The target is a dinitrogenase iron-molybdenum cofactor biosynthesis domain-containing protein from Clostridia.

Target sequence: MKIAVATDGKTLTSRVAGEFTQCTHLLIVDMETMAFEAFEHDRVRDEEGLALAQLVVRHDCEALITGRIEGEPFELLAAEQITRYYGAGYTAAEALDLMEKLQLEIICDYEGSPDHLHGLSCEGACEGVEH

Starting nanobody, numbered sequentially along the chain: EVQLVESGGGLVQAGGSLRLSCAASGRIFDDYYMGWFRQAPGKERTFVARINIGTGATYYADSVKGRFTISRDNAKNTVYLQMNSLKPEDTAIYYCAALRLSGDGGVYFYWGQGTQVTVSS

The two are predicted to dock like this:
Amino acid sequence: MKIAVATDGKTLTSRVAGEFTQCTHLLIVDMETMAFEAFEHDRVRDEEGLALAQLVVRHDCEALITGRIEGEPFELLAAEQITRYYGAGYTAAEALDLMEKLQLEIICDYEGSPDHLHGLSCEGACEGVEH
Amino acid sequence: EVQLVESGGGLVQAGGSLRLSCAASGRIFDDYYMGWFRQAPGKERTFVARINIGTGATYYADSVKGRFTISRDNAKNTVYLQMNSLKPEDTAIYYCAALRLSGDGGVYFYWGQGTQVTVSS
């Protein structure tokens, strides 16, 4: 099982990025071994974060841990049934452990989203409320 | 350096229970995970369960969820695997492993010698 983490560094001790589009790296973590690959994020060429979200999909990730996520990346991940967890304020390793303890909030919506996708990804997990 | 010694394996009838222990020597830090893998004859080693030593967070393979429980006793530097409702397909050599986040963000393993678990029908 693979989990993606948007981070401000290339290691599991790096902090989860506060905003998905502003992360410097994406970590793809094997939850059985904690082995990971780190991918640099070209924020200039990927201003909206869609290429990064496509990378999450291509690796068959079950979930993404990130800070704020909106727009096309959110929509793509929700449509692909990839759960979004809010993990800003933690390191990647801390956030992964909290996710397994069901202690991270699920990102079910964002400001200004169309109201047409929210039931799909949240039905398999706890209802999330952005706070 | 960490050294791992497993114990508690044996022969048990289907539906029975066993408790495996893994005693760790050396210093275990908060960023260590400890866990169990198993290898049936002629097959690859597969994941069973892991626990974060510092936080107690657990993770299980789907095939053992609800039947197996991993736990720790930090005073004894020991991790346990309680195995309930055992099935013949649980027959394997069970290996204790330790995983540490390296200073450059890598993860690496230490392995025990293994303990045999045999579940008869």
């Amino acid at each position: 099982m693979k989990i993606a983490v948007a981070t401000d560094g290339k290691t599991l001790t790096s902090r989860v990025a506060g905003e998905f589009t502003q992360c410097t790296h994406l970590l793809i973590v094997d939850m059985e071994t904690m082995a990971f690959e780190a991918f640099e994020h070209d924020r200039v060429r990927d201003e909206e974060g869609l290429a990064l979200a496509q990378l999450v999909v291509r690796h068959d990730c079950e979930a993404l841990i990130t800070g704020r996520i909106e727009g096309e990346p959110f929509e793509l991940l929700a449509a692909e049934q990839i759960t979004r967890y809010y993990g800003a304020g933690y390191t990647a390793a801390e956030a992964l452990d909290l996710m397994e303890k069901l202690q991270l909030e699920i990102i079910c919506d964002y400001e200004g989203s169309p109201d047409h996708l929210h039931g799909l990804s949240c039905e398999g997990a706890c209802e999330g409320v952005e706070h | 350096e960490v050294q791992l010694v497993e114990s508690g394996g044996g022969l048990v009838q289907a539906g029975g229970s066993l408790r495996l222990s893994c005693a760790a020597s050396g210093r275990i830090f908060d960023d260590y995970y400890m866990g169990w893998f198993r290898q049936a004859p002629g097959k690859e080693r597969t994941f069973v369960a892991r626990i974060n030593i510092g936080t107690g967070a657990t993770y299980y393979a789907d095939s053992v969820k609800g039947r197996f429980t991993i736990s720790r006793d930090n005073a004894k530097n020991t991790v346990y695997l309680q195995m309930n409702s055992l099935k013949p397909e649980d027959t394997a050599i069970y290996y204790c492993a330790a995983l540490r986040l390296s200073g450059d963000g890598g993860v690496y393993f230490y392995w025990g010698q293994g303990t045999q678990v045999t579940v008869s029908s």

All structures and binding outcomes here were computed, and none was tested by experiment.

The first mutant combined R50F and L101V, and predicted affinity decreased sharply. In the nanobody's CDR2, R50 had hydrogen-bonded to the backbone of target M31 and lain against target M34, while L101 in CDR3 had touched target L12. Phenylalanine cannot donate that bond and valine has less reach, but the mutant could not be placed reliably, so either edit might have been responsible.

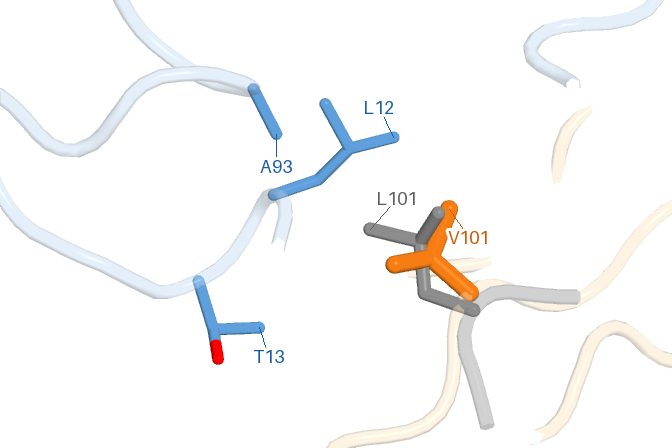
L101V overlaid on the earlier pose near target L12, T13 and A93, with the old side chain gray, the new one orange and target residues blue. Throughout, dashed lines are the polar contacts of just the one model drawn; a bond that most other predictions lack is treated as absent in the text.

With Y33W, Y59H and V107I, predicted affinity again decreased steeply. Y33 in CDR1 had contacted target M34 and hydrogen-bonded to D97, and Y59 in CDR2 had rested against target M1, M31, E32 and E100. V107 in CDR3 had only grazed the surface. No dependable pose emerged, perhaps because both contacting tyrosines were replaced at once.

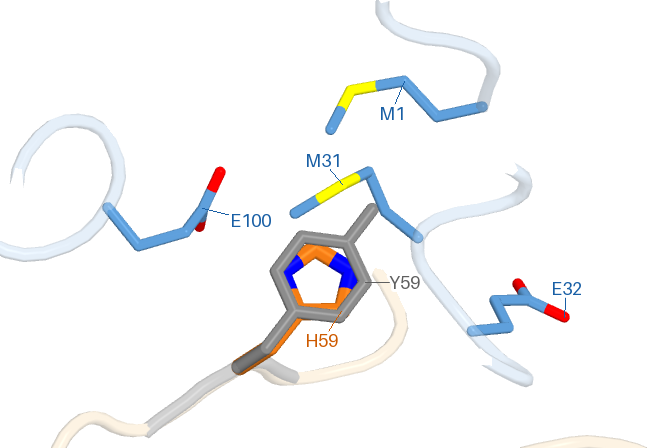
Y59H overlaid on the earlier pose near target M1, M31, E32 and E100.

Combining Y33W with Y59N and V107Y also gave a large decrease in predicted affinity and an uncertain pose. The shared tryptophan, bulkier than tyrosine and lacking its hydroxyl, may have fitted poorly beside target M34 and D97, although it was never tried alone.

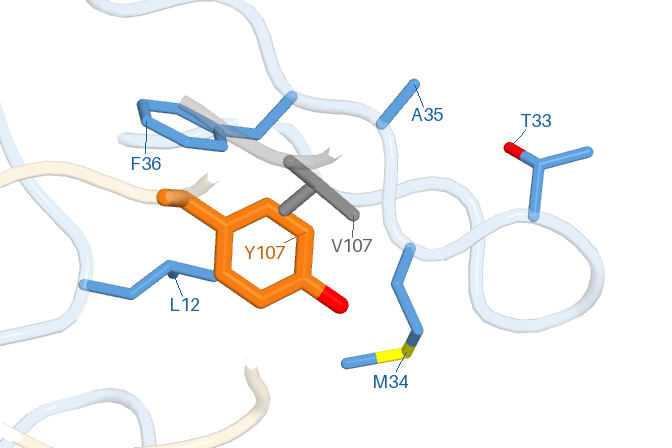
V107Y beside target L12, T33, M34, A35 and F36.

N52K and D104Q together decreased predicted affinity. N52 in CDR2 had hydrogen-bonded to target D97, and D104 in CDR3 had brushed target T11. Lysine might seem a natural partner for aspartate, but it is much longer than asparagine and may have overshot. Without a reliable pose, the cause stayed open.

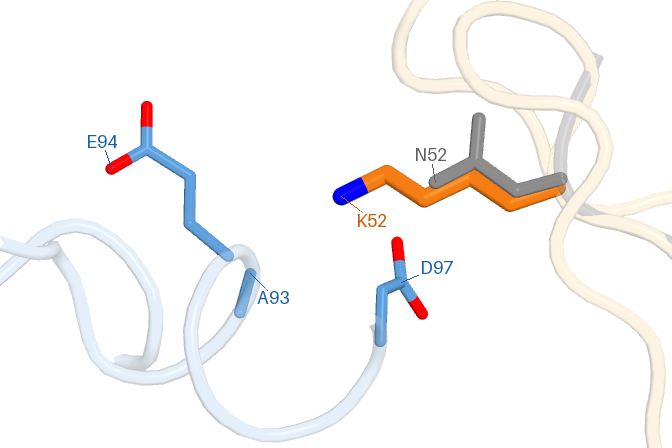
N52K overlaid on the earlier pose near target A93, E94 and D97.

Predicted affinity increased with the CDR2 edits A57S and Y59N, and this mutant became the working design. Where alanine had merely touched target D97, the serine hydroxyl formed a hydrogen bond. N59 exchanged the tyrosine's broad contact for a bond to the backbone of target M31. The nanobody also shifted: its Y33 and N52 lost their bonds to D97, while R50 gained one to the backbone of target E32 and framework F47 reached target T33. The gain could not be assigned to one edit.

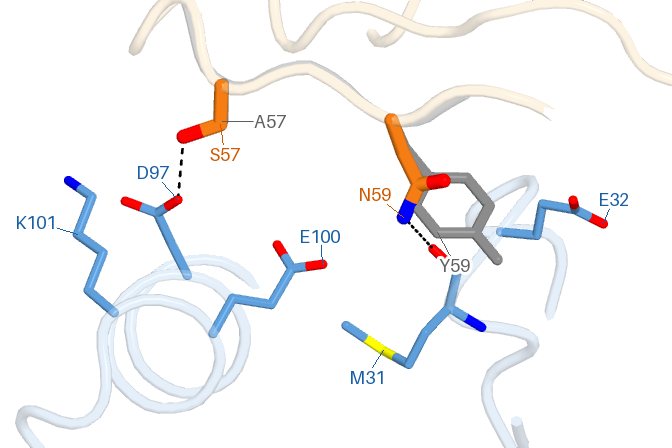
Y59N and A57S near target M31, E32, D97, E100 and K101, with the old binder overlaid on the new pose.

S57D with G103S decreased predicted affinity greatly and left the pose unresolved. G103 in CDR3 had only skimmed target T11 and F36, whereas S57 had bonded to target D97. Replacing that hydroxyl with a carboxylate probably set two negative charges against each other.

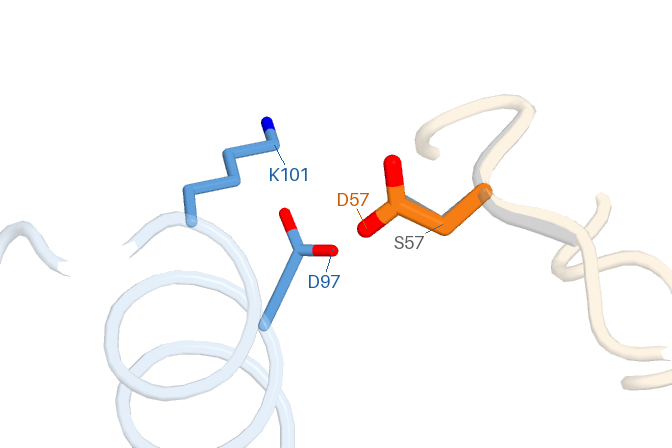
S57D overlaid on the earlier pose near target D97 and K101.

A mutant carrying N59Y, L101M and D104E increased predicted affinity, and all three edits entered the working design. The restored tyrosine leaned on target E32 in place of the bond to M31. M101 preserved the leucine's side-chain contact and backbone-to-backbone hydrogen bond with target L12, but not its contact with A93. E104 kept the salt bridge that D104 had by then formed with target K10 and also lay against that lysine, plausibly through its extra methylene. Elsewhere, nanobody S102 met target T13, and S57 lost its bond to D97.

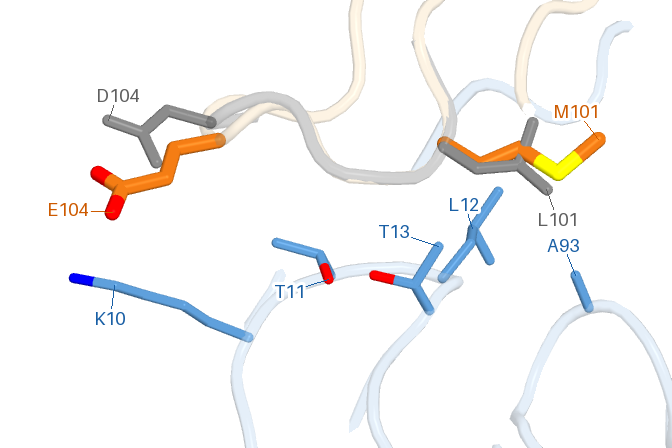
L101M and D104E beside target K10, T11, L12, T13 and A93.

Y33L and M101N produced a large decrease in predicted affinity. L33 still touched target M34 and added T33, but N101 lost both the side-chain contact and the backbone bond with target L12. The pose moved, and R50 came away from target E32. A small polar amide was probably a poor partner for L12, though the edit at 33 may have contributed.

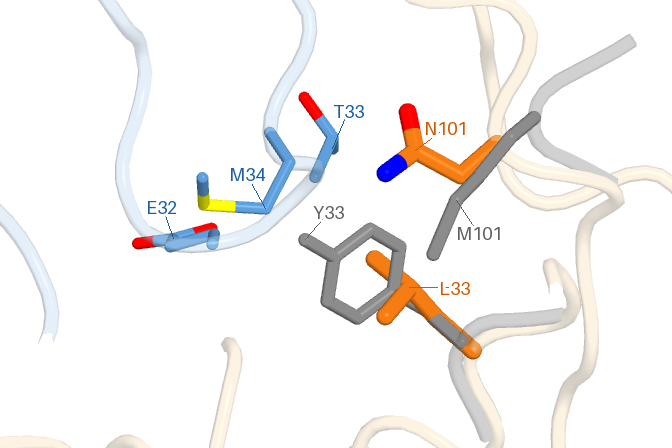
M101N and Y33L near target E32, T33 and M34, with the old binder overlaid on the new pose.

Predicted affinity decreased heavily when CDR3 received L99M, S102I and G103R. L99 had contacted target A35, S102 had contacted T13, and G103 had sat at the edge of T11 and F36. Two much larger side chains may have crowded the loop, but no trustworthy pose was available to show it.

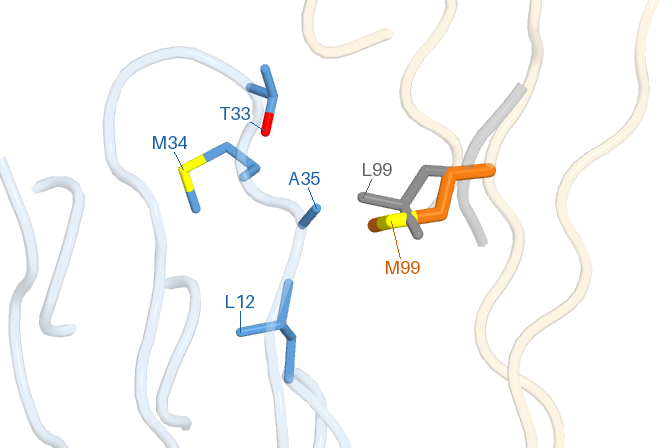
L99M overlaid on the earlier pose near target L12, T33, M34 and A35.

The pair R50H and M101S decreased predicted affinity markedly, with no settled pose. R50 had bonded to the backbone of target M31 and E32 while lying along E32, T33 and M34. Histidine lacks arginine's reach, and serine offers little nonpolar surface to target L12, so two anchors were probably weakened together.

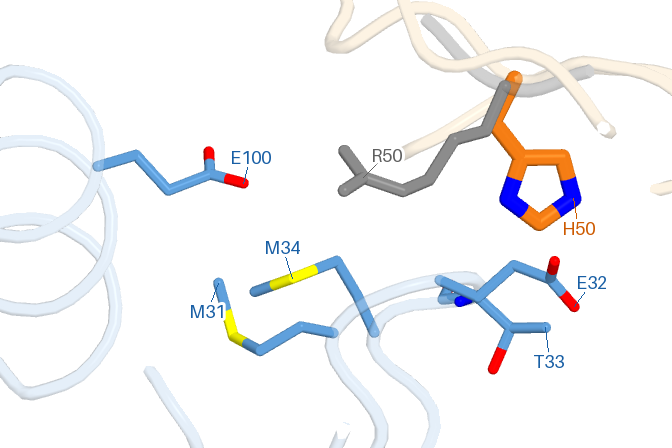
R50H overlaid on the earlier pose near target M31, E32, T33, M34 and E100.

For R50Y with Y59W, the decrease in predicted affinity was also large, and the placement was unreliable. Both nanobody positions had contacted target E32. Bulkier rings may have crowded that spot, and tyrosine could hardly reproduce the way arginine donates hydrogen bonds to neighboring backbone carbonyls.

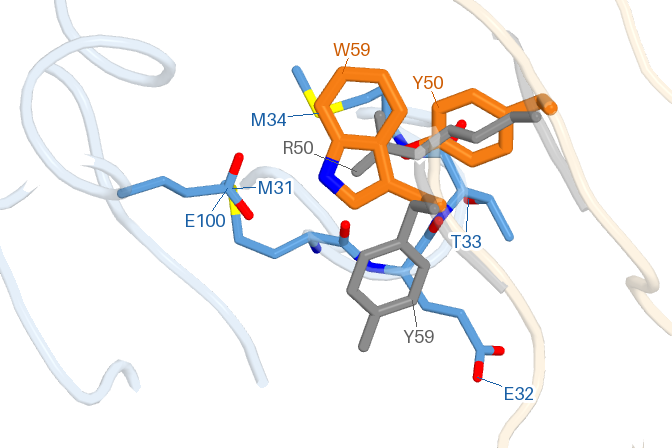
R50Y and Y59W overlaid on the earlier pose near target M31, E32, T33, M34 and E100.

The nanobody edits M34V and M101I increased predicted affinity and were carried forward. Position 34, in CDR1, made no stable target contact before or after. I101 retained both interactions with target L12, and its branched side chain also touched T13. Nanobody S57 regained its bond to target D97, and Y59 reached E100. The added contact may have helped, but so might an indirect effect of V34.

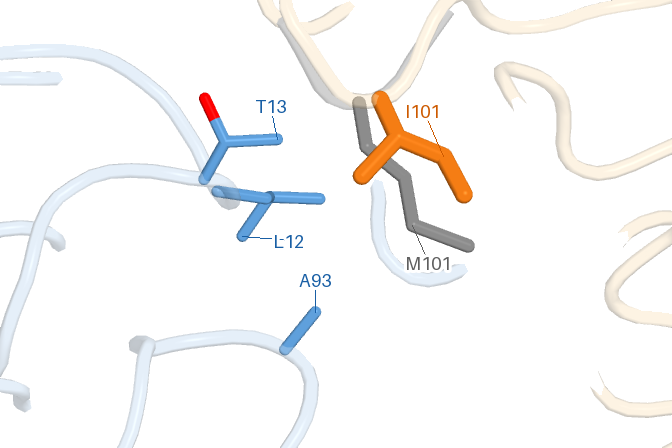
M101I beside target L12, T13 and A93.

R50Y paired with E104D decreased predicted affinity sharply and gave no convincing pose. E104 had lain against target K10 and T11 and formed a salt bridge with K10. Since aspartate had made that bridge in an earlier working design, losing the backbone bonds of R50 was the likelier cause.

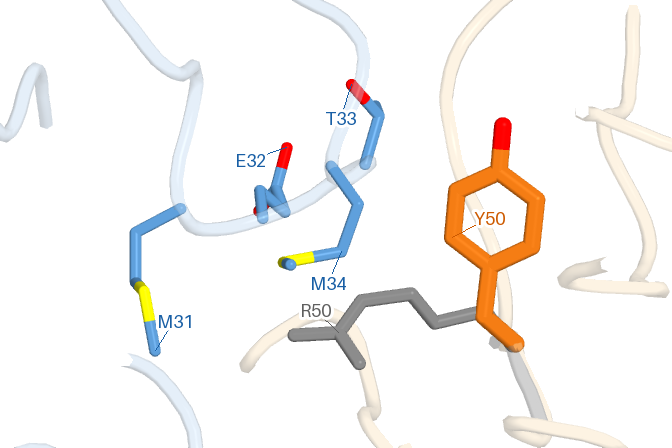
R50Y overlaid on the earlier pose near target M31, E32, T33 and M34.

I101M and F109G left predicted affinity about the same, and the working design stood. Methionine kept both interactions with target L12 but gave up T13. F109 in CDR3 had touched target T33 in the starting design but no longer made a lasting contact, which probably explained why its ring was dispensable.

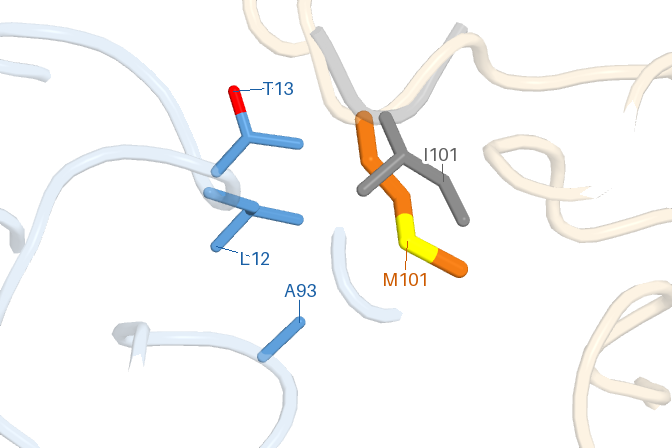
I101M beside target L12, T13 and A93.

Predicted affinity also held steady with D31N, I101M and G103S, which were not adopted. Nanobody position 31, in CDR1, had no regular target contact either way, and M101 again held target L12. S103 skimmed target T11 and F36 as glycine had. This tolerance suggested that S57D had driven the earlier loss when paired with G103S.

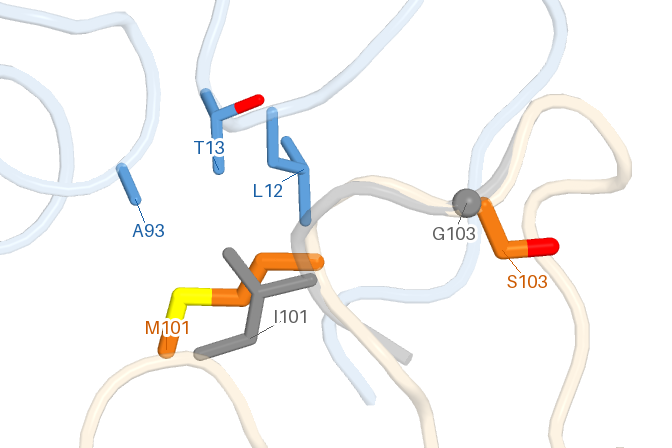
I101M and G103S, shown with target L12, T13 and A93.

A mutant with R50N, L99Y and G103S showed a steep decrease in predicted affinity and could not be positioned with confidence. Both R50 and L99 had rested on target M34. With S103 tolerated before, the likelier causes were an asparagine too short to reach the target backbone, a tyrosine too bulky for position 99, or both.

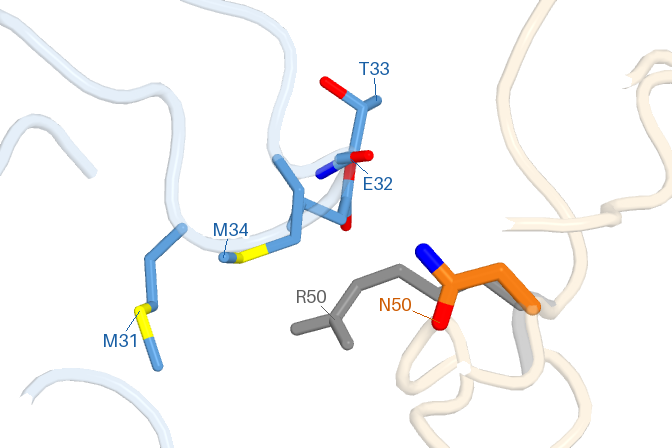
R50N overlaid on the earlier pose near target M31, E32, T33 and M34.

Y59L and G103R decreased predicted affinity substantially. L59 touched target M1, M31 and E32, where tyrosine had touched E32 and E100, and R103 only grazed target T13. In the shifted pose, nanobody R50 gained a salt bridge to target E100, and N52 and T55 bonded to D97. However, R50 lost its bond to the E32 backbone, and both it and F47 left target T33. The new polar contacts apparently did not compensate for the looser hold on this loop.

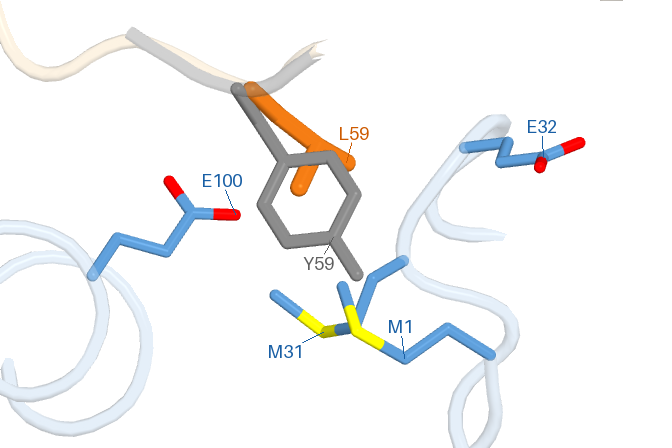
Y59L near target M1, M31, E32 and E100, with the old binder overlaid on the new pose.

With R100D and I101M, predicted affinity was essentially unchanged, and the working design was retained. Position 100 in CDR3 had no persistent target contact with either charge. M101 kept target L12 but lost T13, and framework F37 lost contact with target T33. All three mutants that restored methionine performed like the working design, suggesting that isoleucine's extra contact mattered little.

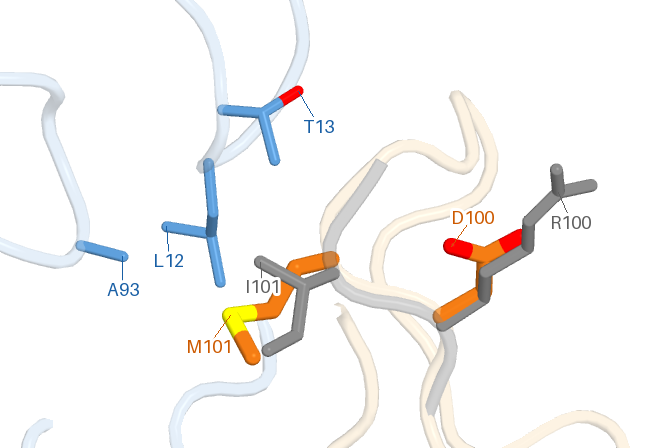
I101M and R100D, shown with target L12, T13 and A93.

The best design overall was the working design established by M34V and M101I. It differed from the start by M34V, A57S, L101I and D104E, with a confidently modelled interface and a large increase in predicted affinity.

Final nanobody: EVQLVESGGGLVQAGGSLRLSCAASGRIFDDYYVGWFRQAPGKERTFVARINIGTGSTYYADSVKGRFTISRDNAKNTVYLQMNSLKPEDTAIYYCAALRISGEGGVYFYWGQGTQVTVSS

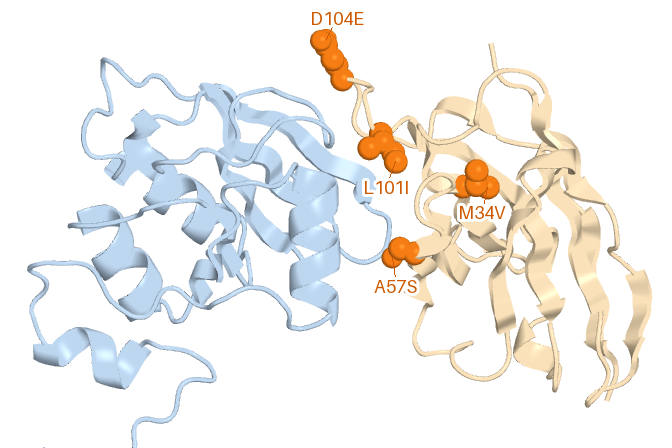
The final complex, with the target pale blue, the binder pale orange and side chains that differ from the start as orange spheres.

The predictions favored a binder that gripped target M31 to M34, with arginine at nanobody position 50 bonding to the backbone. Nanobody Y33, F37, F47, Y59, L99 and Y108 surrounded this stretch with aromatic and nonpolar surface. CDR3 added backbone bonds from position 101 to target L12 and from G106 to target F36. Position 101 favored a sizeable hydrophobic side chain such as isoleucine or methionine, 104 an acid facing target K10, and 57 a small hydroxyl beside target D97.

Although these edits always came with others, the predictions argued against replacing nanobody R50 or Y33, placing an acid at 57, putting a small or polar residue at 101, or introducing arginine at 103. They favored preserving the backbone bonds and nonpolar contacts on the target's two loops, around L12 and E32.